Researcher: The target is Cas2, a CRISPR-associated endoribonuclease from Balneolaceae, and the binder is a nanobody.

Target sequence: MWVIVMFDLPVDTKAAIKEANDFRIRIKKDGFMMMQLSVYSRHCPSRENADVHERRIKKILPPDGEVRIMRITDKQFGKMKIFHGKRRKATEKAPKQLQMF

Starting nanobody: QVQLVESGGGSAQPGGSLRLSCAVSGSNFLIDSLGWFRQAPGKQRELVARISKLFGSTNYADSVKGRFTISRDNGWNTVYLQSNSLKPEDSAVYYCNVVAYDLDLGELTSYWGQGTQVTVSS

In silico complex, binder last:
């Protein structure tokens, strides 16, 4: 299962930019990887694990801005179509350490 | 590095229009948003308009809503400000702003143009 986090945070002030950068650092420390700017994903081996990481994001939400969280199955993630212009690209792989779960 | 070049400033009559442009160039960054700020003499710099890349949302200062329109080209290499129904209180130095994820620093960074003067006669 993959948890995907997408966001649009305020950046009009130095304080807002710091807050946006702090959020990015915290979700990266929780094992989320950037798919593209402001779109992060984490592989979760179970629904219970996905619940944990989703709750952690909810605890660190910035005071302003829009944050969207969704879950997709490994099958749905593997079927994701990726293009650079008209050229298709392979999707991201789950971390190898997931074999331990 | 990000480089910003503003153009399109100048003088206008009240009720007139100007179109500001800002060319964005450089390497090793991902655009988060493009914006315009302004600063009149003796005043603090204020947001005029911003457009965000991911969701395409726009934000305008209340003083310019319905009169100014922010836009960009498809490649996010140029941001525009169409400034209609100009008033003397719109006179200021207008600054292009880019917020981008700097791939060398690994963080969002704000970049500023040198500014372009807009003068609306009273």
């Amino acid at each position: 299962m993959w948890v995907i986090v997408m966001f649009d945070l305020p950046v009009d002030t130095k304080a807002a930019i710091k807050e946006a950068n702090d959020f990015r650092i915290r979700i990266k420390k929780d094992g989320f990887m950037m798919m593209q700017l402001s779109v992060y994903s984490r592989h979760c081996p179970s629904r219970e694990n996905a619940d944990v990481h989703e709750r952690r994001i909810k605890k660190i939400l910035p005071p302003d801005g829009e944050v969207r969280i969704m879950r997709i199955t490994d099958k749905q993630f593997g079927k994701m179509k990726i293009f650079h212009g008209k050229r298709r690209k392979a999707t991201e792989k789950a971390p190898k350490q997931l074999q331990m779960f | 590095q990000v480089q910003l070049v503003e153009s399109g400033g100048g003088s206008a009559q009240p009720g007139g229009s100007l179109r500001l442009s800002c060319a964005v160039s450089g390497s090793n960054f991902l655009i988060d948003s493009l914006g315009w700020f302004r600063q009149a003499p003796g005043k603090q710099r204020e947001l005029v308009a911003r457009i965000s890349k991911l969701f395409g949302s726009t934000n305008y200062a209340d003083s310019v809503k319905g009169r100014f329109t922010i836009s960009r080209d498809n490649g996010w290499n140029t941001v525009y400000l169409q400034s209609n129904s100009l008033k003397p209180e719109d006179s200021a130095v207008y600054y292009c702003n880019v917020v981008a994820y700097d791939l060398d620093l690994g963080e969002l960074t704000s970049y500023w143009g040198q500014g372009t003067q807009v003068t609306v006669s009273s």

Where is the site?

Modeller: It spans target strand residues including Asp8 and Glu66, loop residues including Val11, Asp12 and Leu37, and helical residues including Asn21 and Arg24. Numbering is sequential along each chain, without an antibody scheme. All structures and binding changes here are computed predictions, not observations.

Researcher: The first round is S57R/Y101M. Binder Ser57 hydrogen-bonds to target Asp8, and Tyr101 rests against target Met34 and Leu37. What happens?

Modeller: The design ranks about the same, so neither replacement stays. Arg57 forms salt bridges with Asp8 and Glu66, while Met101 keeps only Leu37. A gain and a loss may cancel.

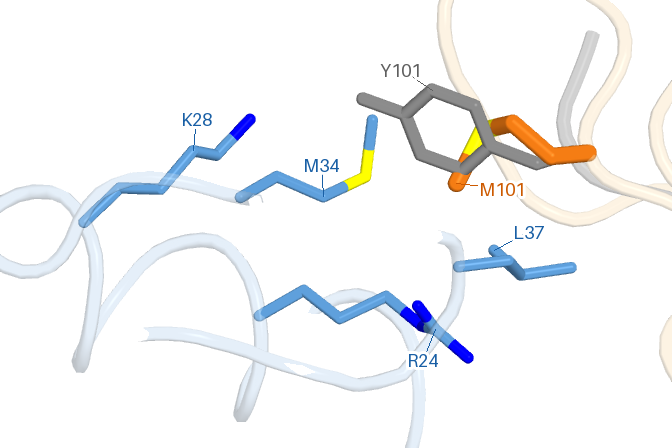
Y101M near target Met34 and Leu37, with the old side chain gray, the new orange and target residues blue. In every panel, a dashed line is a polar contact in that particular model; the description keeps to bonds found in a majority of the models.

Researcher: What about V99S, in CDR3, where valine meets target Val11?

Modeller: It is predicted to diminish binding. Serine still reaches Val11, but binder Leu47 loses target Asp12. A small polar group probably covers Val11 less well.

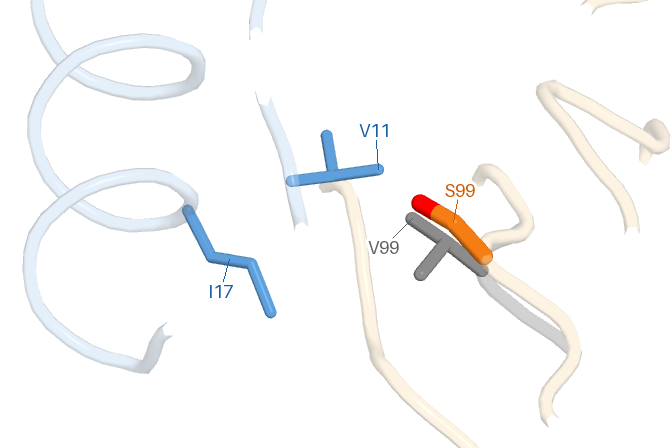
V99S beside target Val11 and Ile17.

Researcher: And D102P? This CDR3 aspartate has no lasting target contact.

Modeller: It ranks better and becomes the working design. Proline has no lasting contact either, so contacts don't explain this. It may stiffen the loop.

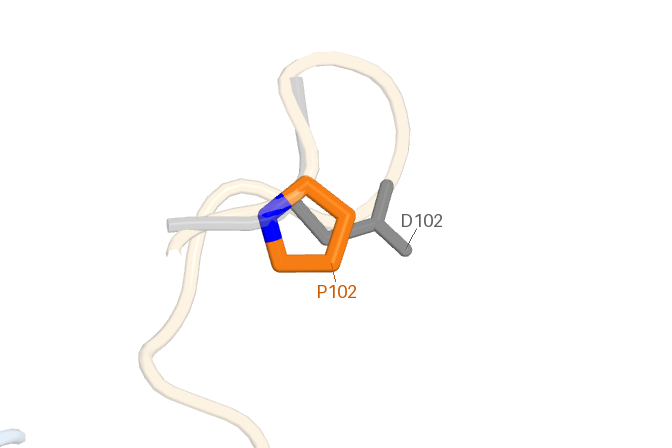
D102P, with the old binder laid onto the new pose and no target residue close enough to draw.

Researcher: Next is E107K/S110A. These CDR3 residues only graze target Asn21 and Ile17, respectively.

Modeller: The predicted effect is positive, and both carry forward. The contacts remain marginal, leaving the cause and each replacement's share unclear.

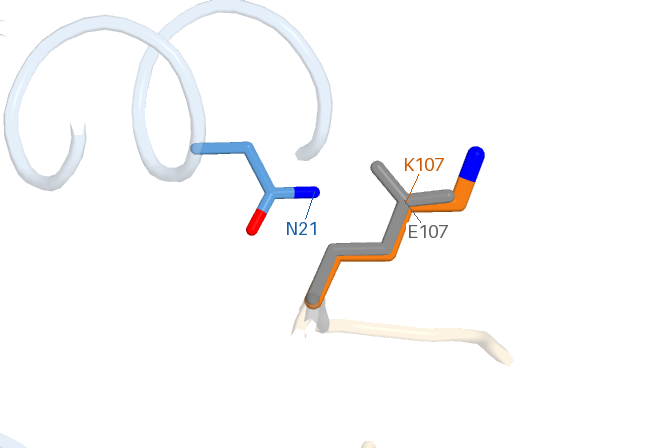
E107K beside target Asn21.

Researcher: How does L30G fare? This CDR1 leucine lies against target Leu37.

Modeller: Predicted binding is essentially unchanged, and leucine stays. Glycine hardly reaches Leu37, and binder Ser57 loses its bond to Asp8, suggesting neither contact is decisive.

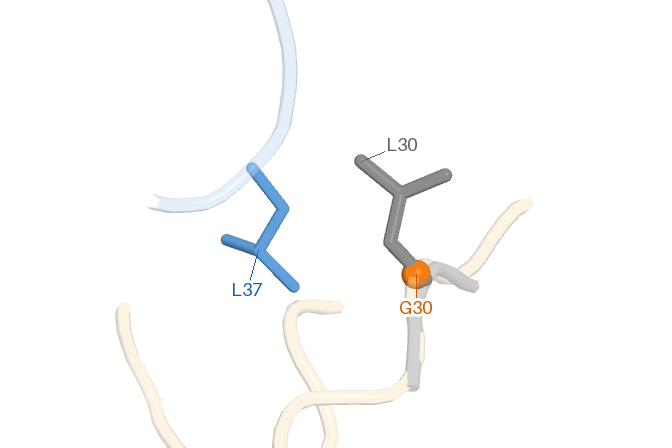
L30G beside target Leu37.

Researcher: Take L54N/V99Y. Leu54, in CDR2, contacts target Ser38 and Val39, and Val99 contacts Val11.

Modeller: By the model, this variant is far less likely to bind. It has no reliable placement, so new contacts are unknown. Tyrosine might crowd Val11, but the replacements can't be separated.

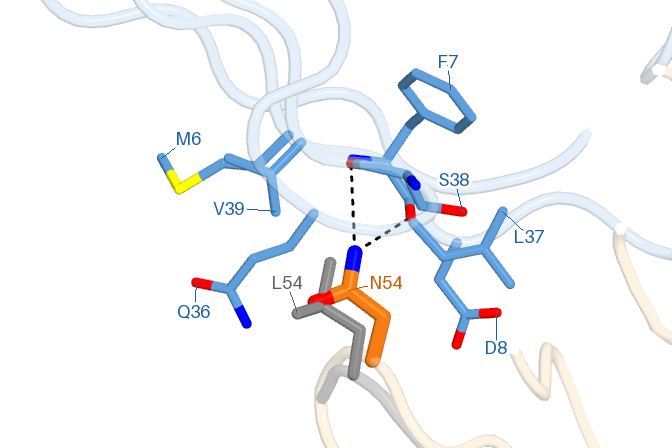
L54N near target Leu37, Ser38 and Val39.

Researcher: What does L54D do at that same Ser38 and Val39 contact?

Modeller: It ranks level and isn't kept. Aspartate hydrogen-bonds to Ser38's side chain and backbone, while the nanobody repositions and its Phe55 loses target Glu66 and Arg68. Position 54 apparently tolerates polarity, which points suspicion at V99Y in the previous round.

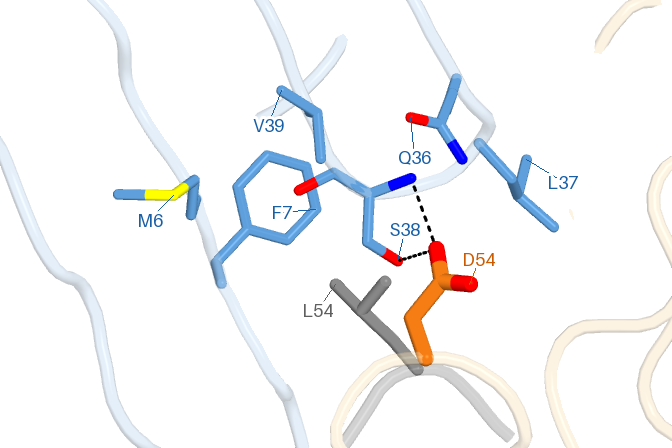
L54D near target Ser38 and Val39.

Researcher: Consider S52E/F55S/L108P. Ser52 hydrogen-bonds to target Asp8, and Phe55 touches Met6, Phe7, Asp8, Glu66 and Arg68. Leu108 touches target Asn21 and Arg24, and its backbone hydrogen-bonds to Asn21.

Modeller: The combination is expected to reduce affinity sharply, and no dependable arrangement emerges. Glutamate could repel Asp8, serine gives up aromatic packing, and proline lacks a backbone hydrogen to donate. Any of these could contribute.

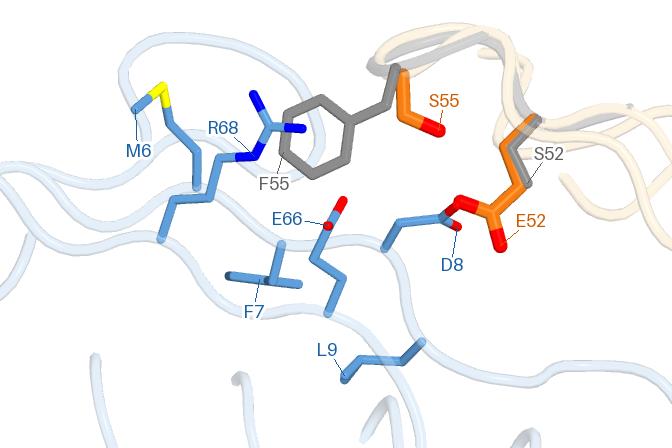
F55S and S52E near target Phe7, Asp8 and Glu66, with the variant laid onto the earlier design's pose.

Researcher: And S57T, at the serine bonded to target Asp8?

Modeller: The predicted effect is neutral, so serine remains. Threonine only brushes Asp8, again suggesting that this hydrogen bond adds little.

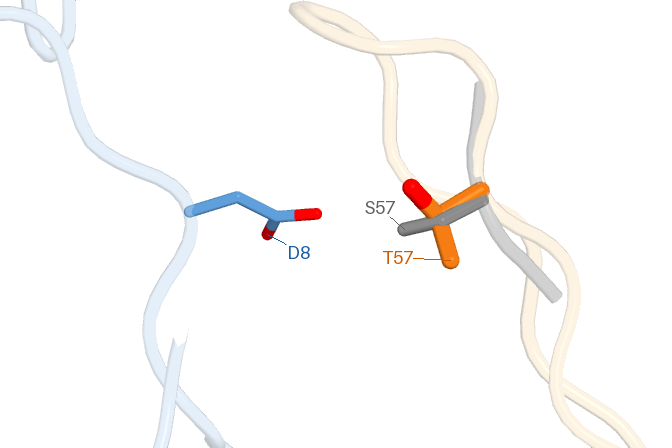
S57T beside target Asp8.

Researcher: What of N59R/L108W? Asn59 skims target Asp12, while Leu108 engages Asn21 and Arg24.

Modeller: That ranks far worse. Arg59 forms a salt bridge with Asp12, and Trp108 keeps the Asn21 bond while reaching target Phe7, Leu9, Val11, Ala20 and Leu37. But the nanobody moves, its Tyr101 meets Arg24, and its Asp32 loses a salt bridge there. The large ring may force a poorer fit, though it isn't tested alone.

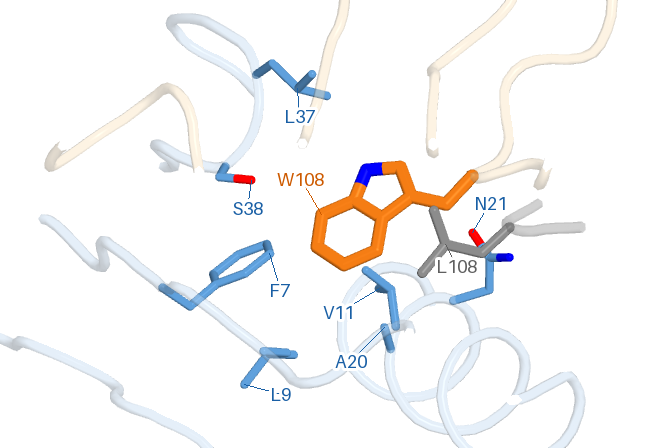
L108W among target Phe7, Leu9, Val11, Ala20, Asn21 and Leu37.

Researcher: Then K107L/L108S? Lys107 grazes target Asn21, and Leu108 has its Asn21 and Arg24 contacts.

Modeller: The predicted effect is strongly negative. Leu107 settles against Asn21, and Ser108 keeps the backbone bond and hydrogen-bonds to Arg24. Lost nonpolar bulk at 108 could be responsible, as could lost charge at 107.

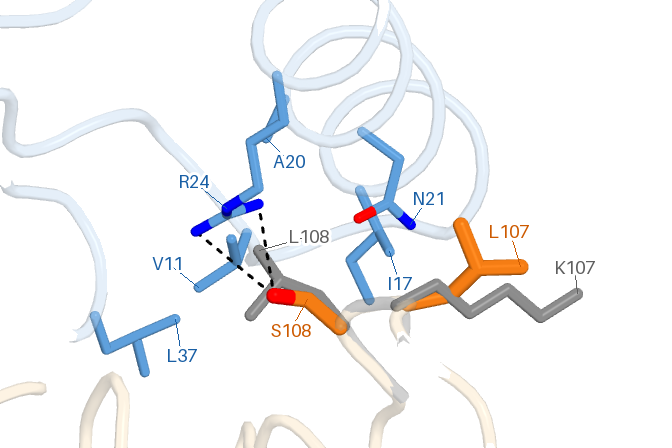
L108S and K107L near target Asn21 and Arg24.

Researcher: Now S52K/S57R/T109V. Both serines hydrogen-bond to target Asp8, and Thr109 has no stable contact.

Modeller: This is predicted to boost binding and becomes the working design. Lys52 forms a salt bridge with Asp8 and hydrogen-bonds to target Leu9's backbone. Arg57 pairs with Asp8 and Glu66, despite the like charge of target Arg68 nearby, and Val109 stays uninvolved. Binder Asp32, Phe37 and Leu54 lose Arg24, Asp12 and Ser38, respectively. Matching the acidic patch plausibly outweighs this, though no replacement is isolated.

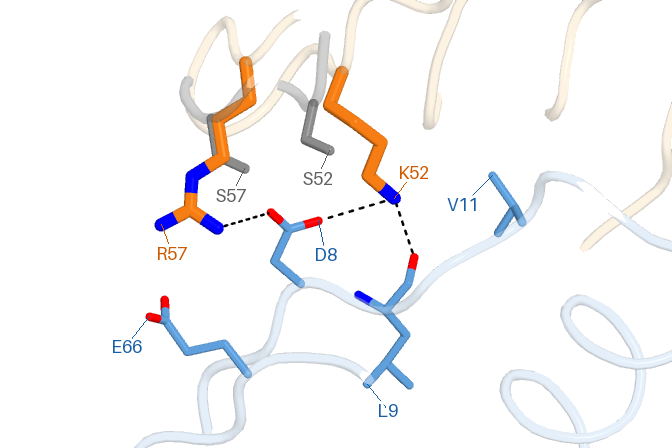
S52K and S57R near target Asp8, Leu9 and Glu66.

Researcher: How about V99R, replacing the valine against target Val11?

Modeller: It makes the design much less likely to bind, by the model. Arginine touches Val11 and Ile17 and hydrogen-bonds to Val11's backbone. Binder Arg57 and Asn59 gain contact with Asp8 and Asp12, but Arg50 loses Val11. This spot seems to prefer something compact and nonpolar.

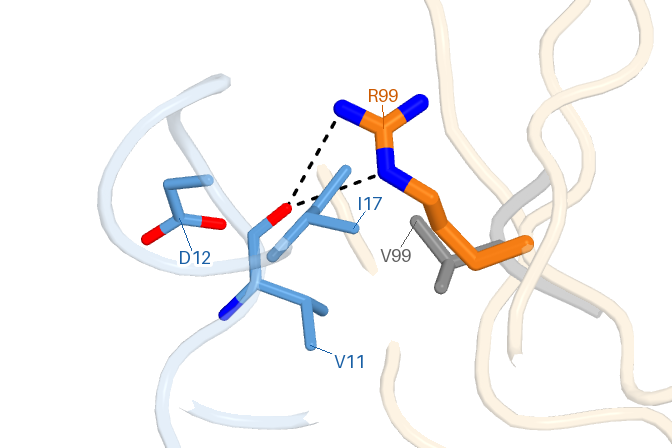
V99R near target Val11, Asp12 and Ile17.

Researcher: And N59T/V99Y/G106L? Val99 meets target Val11, while Asn59 and Gly106 only skim Asp12 and Lys28, respectively.

Modeller: It ranks much worse, with no trustworthy placement. Both variants containing V99Y behave this way, consistent with crowding, though its companions may contribute.

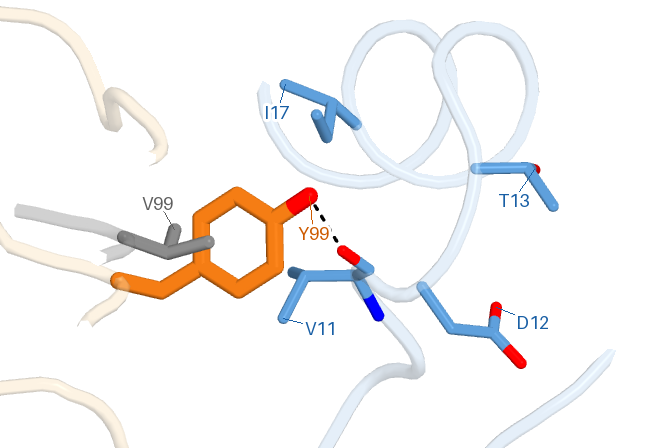
V99Y near target Val11, Asp12 and Ile17.

Researcher: What about L108Y? Leucine leans on target Arg24, with its backbone bonded to Asn21.

Modeller: Tyrosine is expected to reduce affinity. It keeps that bond, touches target Phe7, Ala20, Asn21 and Leu37, and hydrogen-bonds to Ser38. Binder Tyr101 and Gly106 gain Arg24, and Phe37 regains Asp12. The added contacts don't explain the drop; leucine's shape may simply fit better.

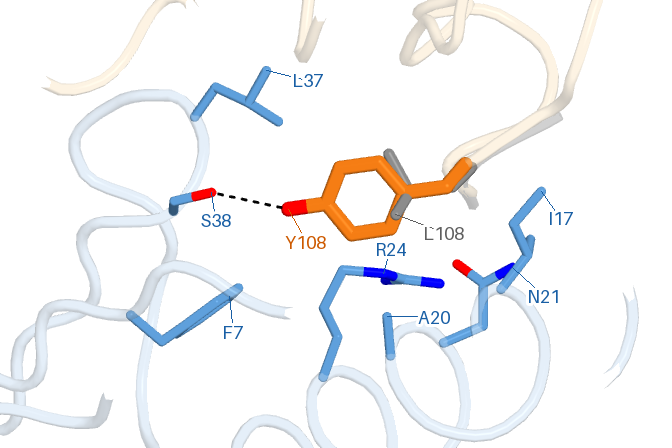
L108Y among target Phe7, Ala20, Asn21, Leu37 and Ser38.

Researcher: Consider I31F/R50P/Y101T. Ile31 grazes target Leu37, Arg50 touches Val11 and forms a salt bridge with Asp12, and Tyr101 covers Met34 and Leu37.

Modeller: These are predicted to diminish binding greatly. Pro50 has no lasting contact, and Phe31 and Thr101 only brush Leu37, although binder Val99 gains Ile17. Losing the salt bridge and aromatic packing together probably hurts.

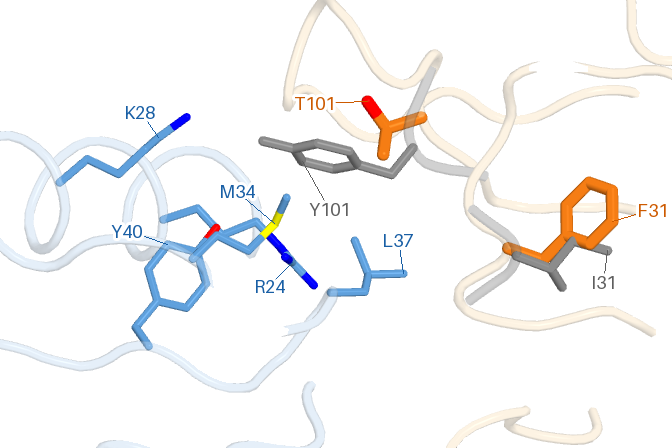
Y101T and I31F near target Met34, Leu37 and Tyr40.

Researcher: Which design is best overall?

Modeller: The one carrying S52K/S57R/D102P/E107K/T109V/S110A, which ranks far better than the start and has a confidently predicted interface.

Final sequence: QVQLVESGGGSAQPGGSLRLSCAVSGSNFLIDSLGWFRQAPGKQRELVARIKKLFGRTNYADSVKGRFTISRDNGWNTVYLQSNSLKPEDSAVYYCNVVAYPLDLGKLVAYWGQGTQVTVSS

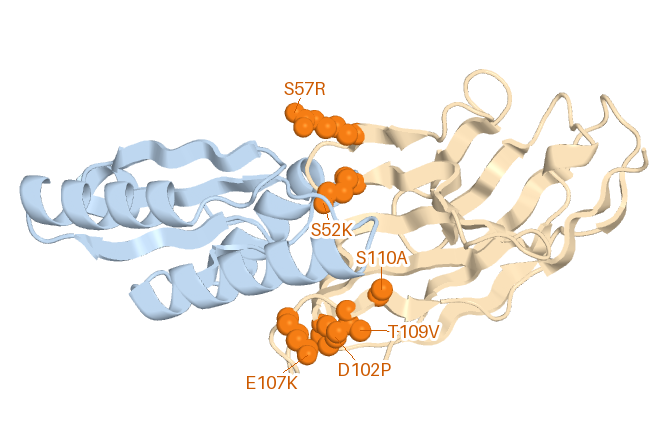
The final complex, with the target pale blue, the binder pale orange and side chains that differ from the start as orange spheres.

Researcher: So what does this target want?

Modeller: The predictions favor positive CDR2 side chains facing its acids: Arg50 at target Asp12, and Lys52 with Arg57 around Asp8 and Glu66. They favor compact, nonpolar Val99 against Val11, and Leu108 against Arg24 with its backbone bonded to Asn21. Binder Tyr101 covers Met34 and Leu37, though its importance is never isolated, while positions 30 and 54 look tolerant. Pro102 helps away from the interface, as does the Lys107 and Ala110 pair at its edge.

The predictions argue against polar or bulky residues at 99, aromatics at 108, and combinations that strip out Arg50, Phe55 or Leu108. Extra contacts alone don't make a design rank better.